A binder for this site on D-aminoacyl-tRNA deacylase faces a mixed chemical problem: it must pair with the backbone of an exposed strand edge while covering a neighboring surface where hydrophobic side chains lie among polar amides. The starting design, a 69-residue minibinder, lays its third strand along that edge and its second helix across the adjoining surface. Every structure and binding effect described here comes from computational prediction, not measurement.

Target sequence: MKLIIQRVKSAKMSVNNNFKCEINRGIVAYLGITHEDDIKDINYCVDKLIHLRIFDDENGKLNLSVQDIKGELLIVSNFTIYGNTKKGRRPDYLNSAPAEKAKKIYDLFVEKLSETDVPFKTGEFQQYMEIESINDGPINLIIES

Starting binder: RRKVRVDADFDGDSFKLKIKMSKDKEDQELVREALEEAKEGKGAMLILFEFIQLLQENGFEVSHKIRAR

This is the structural model for those sequences.
Amino acid sequence: MKLIIQRVKSAKMSVNNNFKCEINRGIVAYLGITHEDDIKDINYCVDKLIHLRIFDDENGKLNLSVQDIKGELLIVSNFTIYGNTKKGRRPDYLNSAPAEKAKKIYDLFVEKLSETDVPFKTGEFQQYMEIESINDGPINLIIES
Amino acid sequence: RRKVRVDADFDGDSFKLKIKMSKDKEDQELVREALEEAKEGKGAMLILFEFIQLLQENGFEVSHKIRAR
Repeated sequence: MKLIIQRVKSAKMSVNNNFKCEINRGIVAYLGITHEDDIKDINYCVDKLIHLRIFDDENGKLNLSVQDIKGELLIVSNFTIYGNTKKGRRPDYLNSAPAEKAKKIYDLFVEKLSETDVPFKTGEFQQYMEIESINDGPINLIIES
Repeated sequence: RRKVRVDADFDGDSFKLKIKMSKDKEDQELVREALEEAKEGKGAMLILFEFIQLLQENGFEVSHKIRAR
């Protein structure tokens, strides 16, 4: 399982040009799911996502988690992170899970995340998604199980 | 403030970027160089996030929009 995460000042998600949800200060996480993923990968990635110290404390040091700052998560589903492009190239999806399995693993990921204290928003499956972010960089990281 | 907007479109087998910025030649060259560096041996999603990282490291304030099917 792979998460590409960004620290944001805000983010919005729209589906087919209609507003769906937004977050204020927090993290946008783009979730990629492999055919090998199971509950162990979910638990690892959720734990890392909520505890990763990428927010500044009062001294300007990266000592606080999204949980510590009472921030929000935006979870972006069905993203082809395992796609590989080479010089104007076709993506390589050999490691990506089939859509049915990806849906199941995503639903378990969301269920596991809902057991935490961190508020979160999710998109809508199988639709055109637009995610608009005001980045709070340079914090762009990969969590890989 | 040197603002850059990056619009990314992931459409099946293709990946397209549109970059909106000032006409400043030095800034345009920095952005072009950052994109070339980000493209080295990476998948489309990783190219985008490495590009955003490099822009922020060069002092740009970045916003972005991502479209996916």

All mutations are in the binder, and each variant is made from and compared with the incumbent, the best design up to that point.

## Variant 1

The variant combining glycine 43 to asparagine, methionine 45 to phenylalanine and phenylalanine 49 to isoleucine is predicted to be affinity-enhancing. Loop residue Gly43 only grazes the target, whereas Asn43 hydrogen-bonds to the backbone of target Ile81. In the helix, Phe45 inherits the methionine's contacts with target Ile4, Tyr30, Phe79 and Ile81, a patch plausibly suited to an aromatic ring. Ile49 keeps target Ile4 and Gln6 but gives up Tyr30. The three mutations carry forward together.

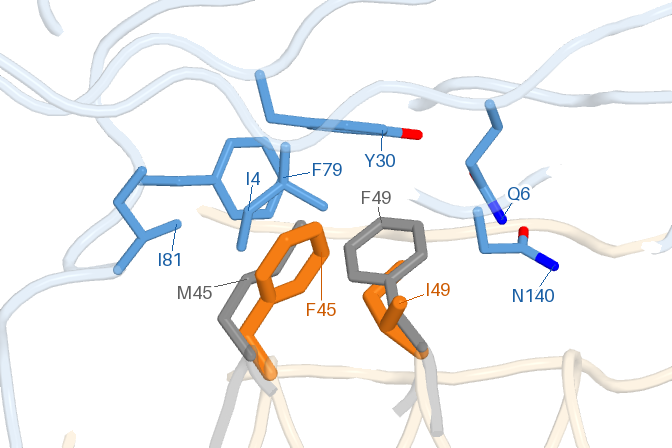
Methionine 45 to phenylalanine and phenylalanine 49 to isoleucine near target Ile4, Gln6, Tyr30 and Phe79, with old side chains gray, new ones orange and target residues blue. Throughout, dashed lines are the polar contacts of just the one model drawn; the discussion ignores those that don't recur across predictions.

## Variant 2

Isoleucine 49 to aspartate, serine 63 to alanine and arginine 67 to alanine are together computed to be strongly unfavorable. No reliable binding pose emerges. Asp49 would put a charge against hydrophobic target Ile4. In the third strand, Ala67 cannot keep the arginine's salt bridge to target Glu130, and Ala63 trims a side chain resting on target Ile134.

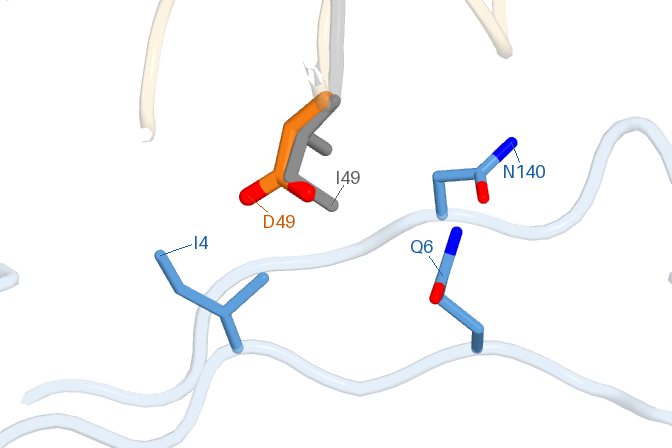
Isoleucine 49 to aspartate, overlaid on the incumbent's pose, near target Ile4, Gln6 and Asn140.

## Variant 3

With asparagine 43 to serine, glutamine 56 to methionine and glutamate 57 to glutamine introduced, predicted affinity falls. Ser43 loses the hydrogen bond to target Ile81. Helix residue Met56 still lies against target Gly137 and Pro138, but lacks the amide that bonded to Asn140. Position 57 stays peripheral. The lost hydrogen bonds are a likely cost, despite a new one between binder Gln53 and the target Pro138 backbone.

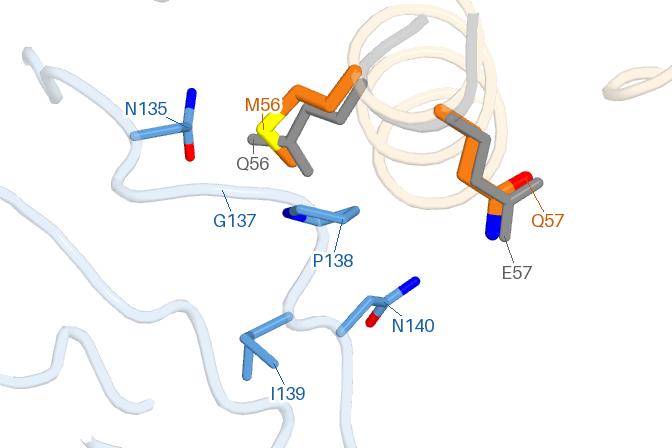
Glutamine 56 to methionine and glutamate 57 to glutamine near target Asn135, Gly137, Pro138 and Asn140.

## Variant 4

Introduced into the binder, isoleucine 49 to methionine, glutamine 56 to valine and valine 62 to phenylalanine give a severely compromised modelled affinity. The binder's placement becomes uncertain. Val56 cannot hydrogen-bond to target Asn140, and Met49 puts a flexible chain where a branched one met target Ile4. Val62 pairs with target Asn135 through its backbone, which a bulky ring might disturb indirectly.

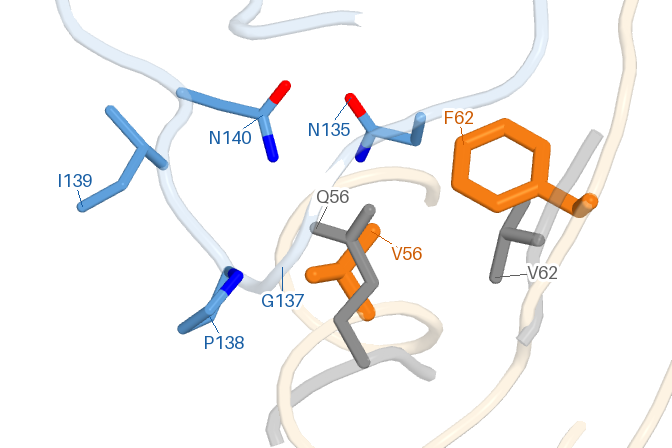
Glutamine 56 to valine and valine 62 to phenylalanine near target Asn135, Pro138 and Asn140.

## Variant 5

The predicted binding call for valine 62 to lysine with alanine 68 to glutamate is a large loss. The complex cannot be modelled with confidence. These residues flank the strand pairing, bonding through their backbones to target Asn135 and Met129, respectively. Ala68 also touches target Phe79, so a carboxylate there may face a poorly solvated environment.

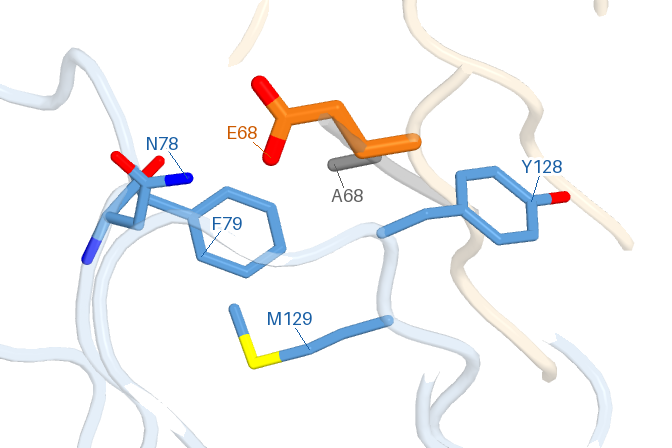
Alanine 68 to glutamate, superimposed on the incumbent's pose, near target Asn78, Phe79, Tyr128 and Met129.

## Variant 6

Introduced together, isoleucine 52 to phenylalanine, lysine 65 to tyrosine and arginine 67 to histidine are a major setback for predicted binding. No dependable pose remains. Lys65 and Arg67 both contact target Glu130, and their replacements largely remove the positive charge beside it. Helix residue Ile52 only brushes target Gln6, Asn135 and Asn140, where a ring might crowd the amides.

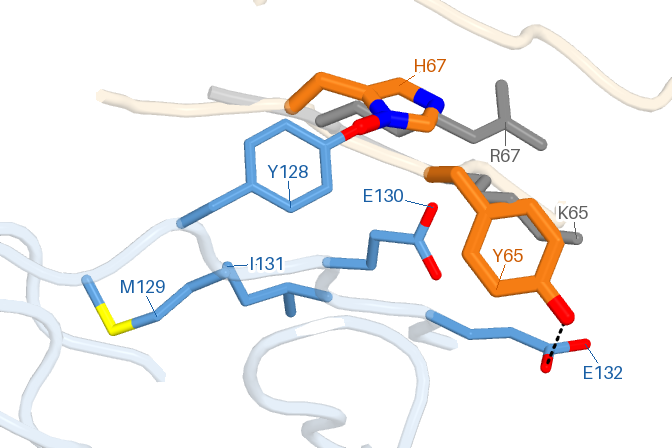
Arginine 67 to histidine and lysine 65 to tyrosine beside target Tyr128, Glu130 and Glu132.

## Variant 7

The variant pairing asparagine 43 to serine with isoleucine 52 to tyrosine is predicted to be sharply affinity-lowering. Its docking is unresolved. Ser43 probably forfeits the bond to target Ile81, but variant 3 keeps a pose with that same serine. Suspicion therefore falls on Tyr52, which may be too large to fit beside the target's amides.

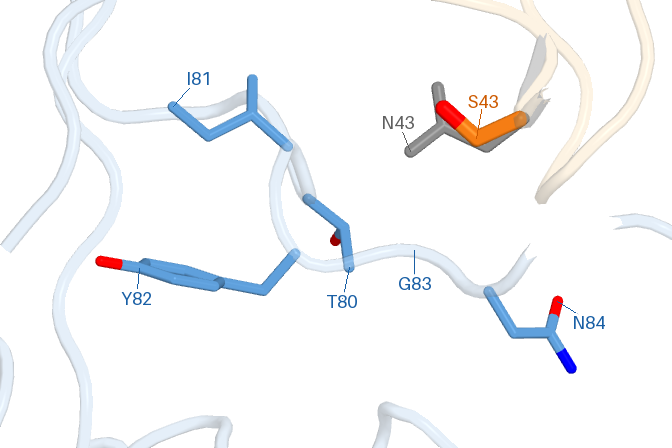
Asparagine 43 to serine near target Ile81, Gly83 and Asn84.

## Variant 8

Arginine 5 to glutamate with phenylalanine 45 to tyrosine is computed to be unfavorable. In the first strand, Glu5 loses the salt bridge to target Glu132 and may repel it. Tyr45 keeps the phenylalanine's contacts with target Ile4, Tyr30, Phe79 and Ile81, but brings a hydroxyl to a mostly hydrophobic patch. Either mutation could be responsible.

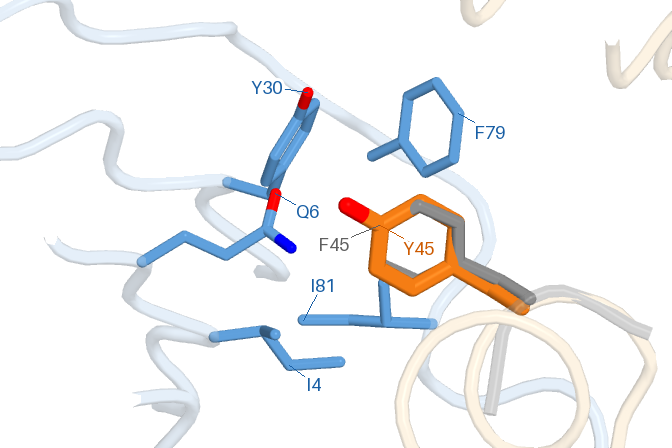
Phenylalanine 45 to tyrosine near target Ile4, Tyr30, Phe79 and Ile81.

## Variant 9

With isoleucine 49 to alanine and valine 62 to arginine introduced, predicted affinity falls steeply. The model finds no convincing arrangement of the chains. Ala49 is probably too short to cover target Ile4 and Gln6, while Arg62 places a long, charged side chain where the strand pairs with target Asn135.

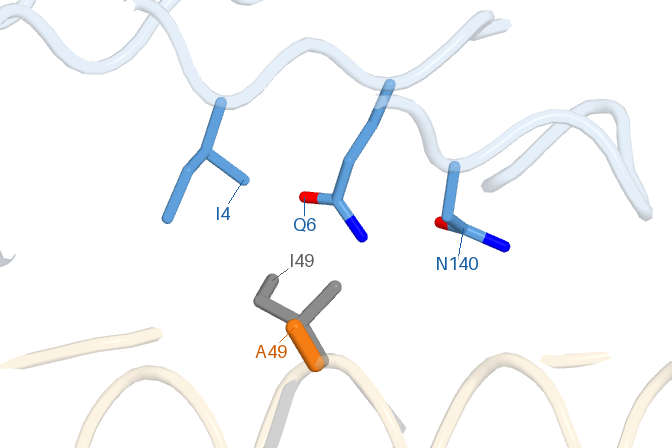
Isoleucine 49 to alanine, laid onto the incumbent's pose, near target Ile4, Gln6 and Asn140.

## Variant 10

Introduced into the binder, isoleucine 49 to valine and glutamine 53 to isoleucine give a much weaker expected affinity. The pose is again uncertain. Val49 shortens the side chain covering target Ile4. One helical turn away, Gln53 rests on target Pro138 and hydrogen-bonds to Asn140, a bond that the isoleucine side chain cannot make.

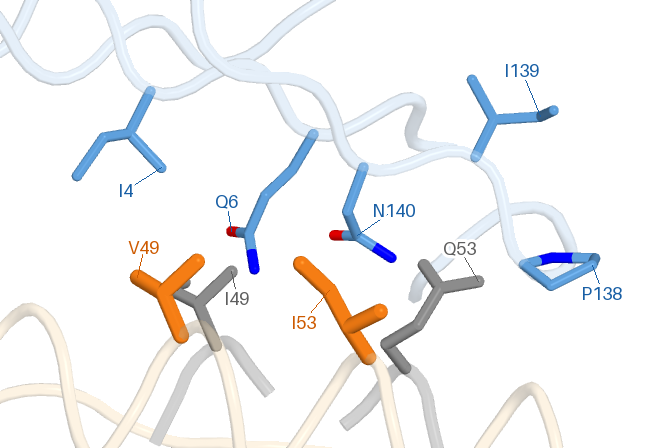
Isoleucine 49 to valine and glutamine 53 to isoleucine near target Ile4, Gln6, Pro138 and Asn140.

## Variant 11

The computed binding call for isoleucine 49 to alanine, glutamine 53 to asparagine and alanine 68 to serine is a heavy loss. No trustworthy complex results. Asn53 retains an amide, with less reach toward target Asn140. Ala49 removes bulk over target Ile4 and Ser68 adds polarity beside target Phe79, so weakened hydrophobic packing is a plausible cause.

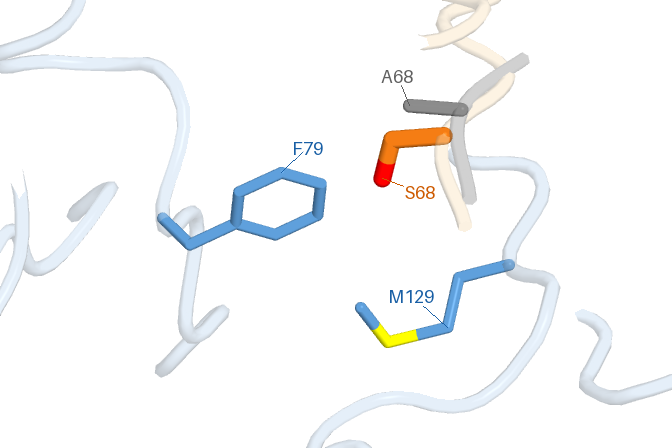
Alanine 68 to serine near target Phe79 and Met129.

## Variant 12

Introduced together, phenylalanine 45 to tyrosine, arginine 67 to valine and alanine 68 to serine are a severe setback for modelled binding. The binder has no well-defined position. Because variant 8 holds a pose with Tyr45, the strand mutations probably contribute: Val67 cannot form the salt bridge to target Glu130, and Ser68 again brings a hydroxyl toward target Phe79.

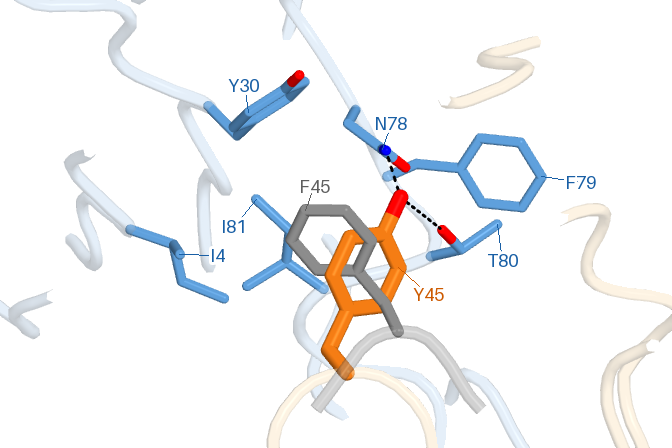
Phenylalanine 45 to tyrosine near target Ile4, Tyr30, Asn78 and Phe79.

## Variant 13

The variant combining isoleucine 66 to valine and alanine 68 to leucine is predicted to be affinity-enhancing. Val66 gives up contact with target Tyr30 and Phe79, while Leu68 exchanges the alanine's Phe79 contact for target Tyr30, Asn78 and Ile131. Their backbone bonds to target Ile131 and Met129 persist. Elsewhere, binder Phe45 leaves target Phe79, and binder Gln53 gains a bond to the target Pro138 backbone. The two mutated side chains share a face of the strand, so the smaller valine may make room for leucine. Both join the incumbent.

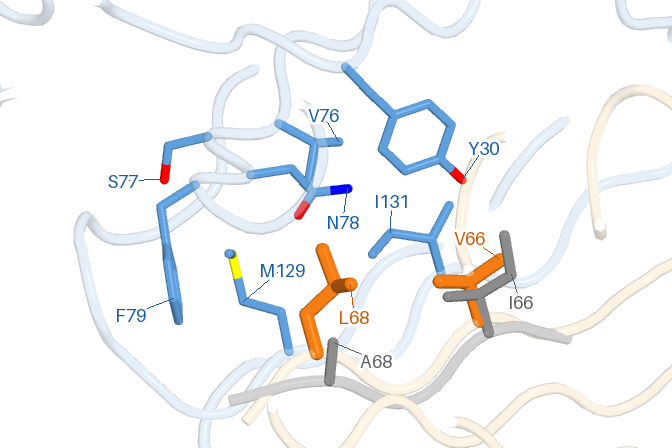
Alanine 68 to leucine and isoleucine 66 to valine near target Tyr30, Asn78, Phe79 and Ile131.

## Variant 14

Valine 6 to isoleucine, glutamine 53 to threonine and histidine 64 to glutamine are together computed to be favorable. Binder position 6 makes no stable target contact before or after. Thr53 keeps the hydrogen bond to target Asn140 but releases Pro138. In the third strand, Gln64 preserves the histidine's bonds to target Gln6, Asn135 and the Ser133 backbone, and shifts its packing from Ser133 to Asn135. A flexible amide may suit these partners, though the contacts do not clearly explain the gain. All three mutations are retained.

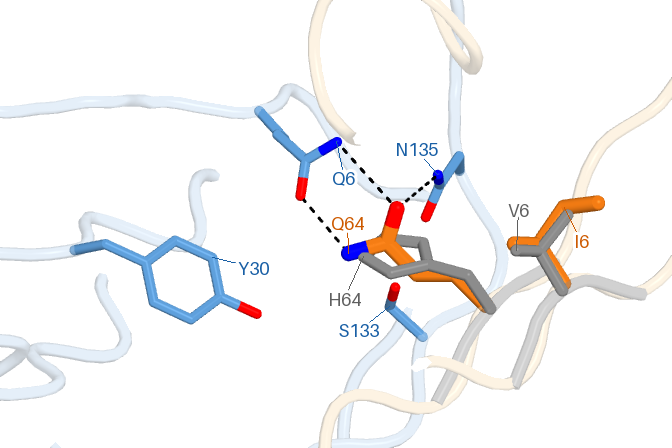
Histidine 64 to glutamine and valine 6 to isoleucine, shown with target Gln6, Tyr30, Ser133 and Asn135.

## Variant 15

With arginine 5 to phenylalanine, aspartate 13 to asparagine and arginine 69 to asparagine introduced, predicted affinity holds roughly steady. Phe5 loses the salt bridge to target Glu132, loop position 13 has no lasting target contact either way, and terminal Asn69 rests on target Tyr128 as the arginine does. The salt bridge appears dispensable, unless new packing elsewhere, against target Ile142 and Tyr30, compensates. The incumbent stands.

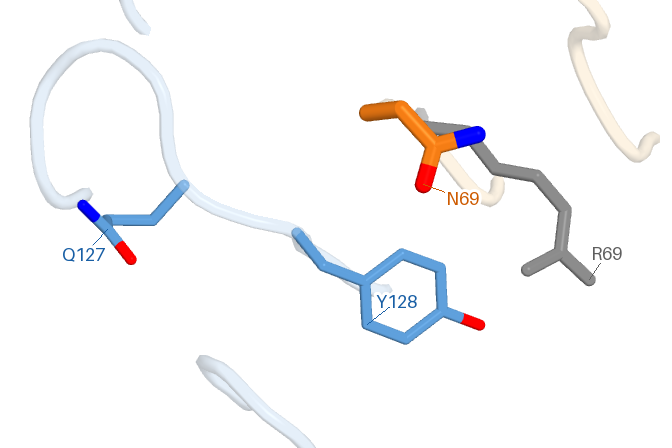
Arginine 69 to asparagine near target Gln127 and Tyr128.

## Variant 16

Introduced into the binder, threonine 53 to asparagine, arginine 67 to asparagine and arginine 69 to phenylalanine give a reduced predicted affinity. Asn53 still bonds to target Asn140, and Phe69 still lies against target Tyr128. Asn67 gains a hydrogen bond to target Tyr128 and touches Glu130, but loses the salt bridge, which is the likeliest cost.

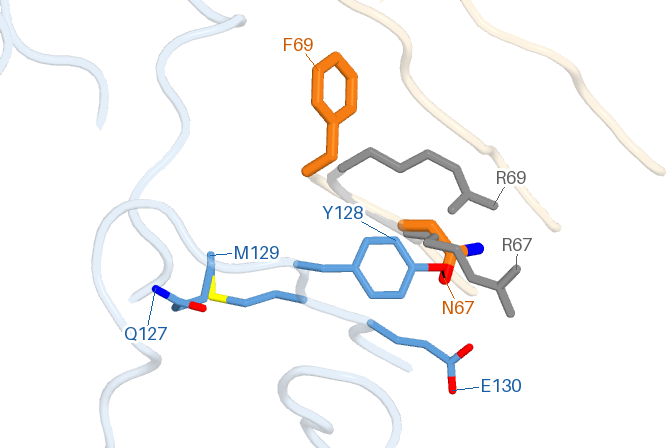
Arginine 67 to asparagine and arginine 69 to phenylalanine near target Tyr128 and Glu130.

## The final design

The best design is variant 14, which also carries the mutations of variants 1 and 13. Its interface is modelled with confidence, and it is predicted to bind far better than the starting design.

Final binder: RRKVRIDADFDGDSFKLKIKMSKDKEDQELVREALEEAKEGKNAFLILIEFITLLQENGFEVSQKVRLR

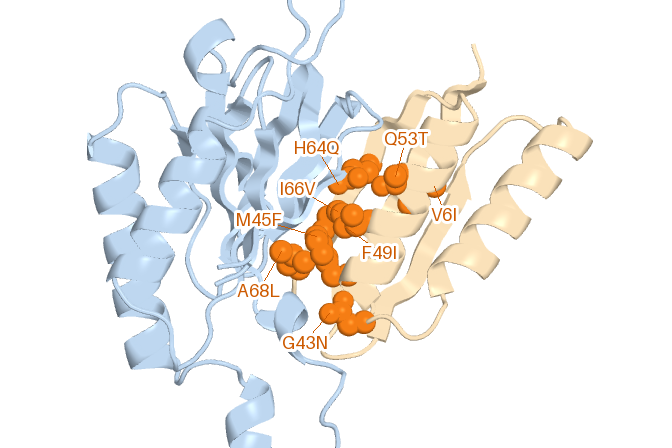
The whole final complex, with the target pale blue, the binder pale orange and side chains that differ from the start as orange spheres.

## What the target wants

The predictions favor a strand whose backbone at binder positions 62, 64, 66 and 68 pairs with target Asn135, Ser133, Ile131 and Met129. Along it, they favor valine at 62, glutamine at 64 to meet target Gln6 and Asn135, and valine at 66 paired with leucine at 68. Lys65 and Arg67 supply positive charge for target Glu130, while binder positions 5 and 69 appear more tolerant.

In the helix, the favored arrangement is Phe45 over target Ile4 and Tyr30, Ile49 over target Ile4 and Gln6, and polar Thr53 and Gln56 bonding to target Asn140. Binder Asn43 anchors the preceding loop to the target Ile81 backbone.

Because every variant combines mutations, these preferences are inferences. With that limit, the predictions argue against small or charged residues at 49, aromatic rings at 52, bulky or charged residues at 62, polar residues at 68, nonpolar replacements at 53 or 56, and loss of the positive charge at 67.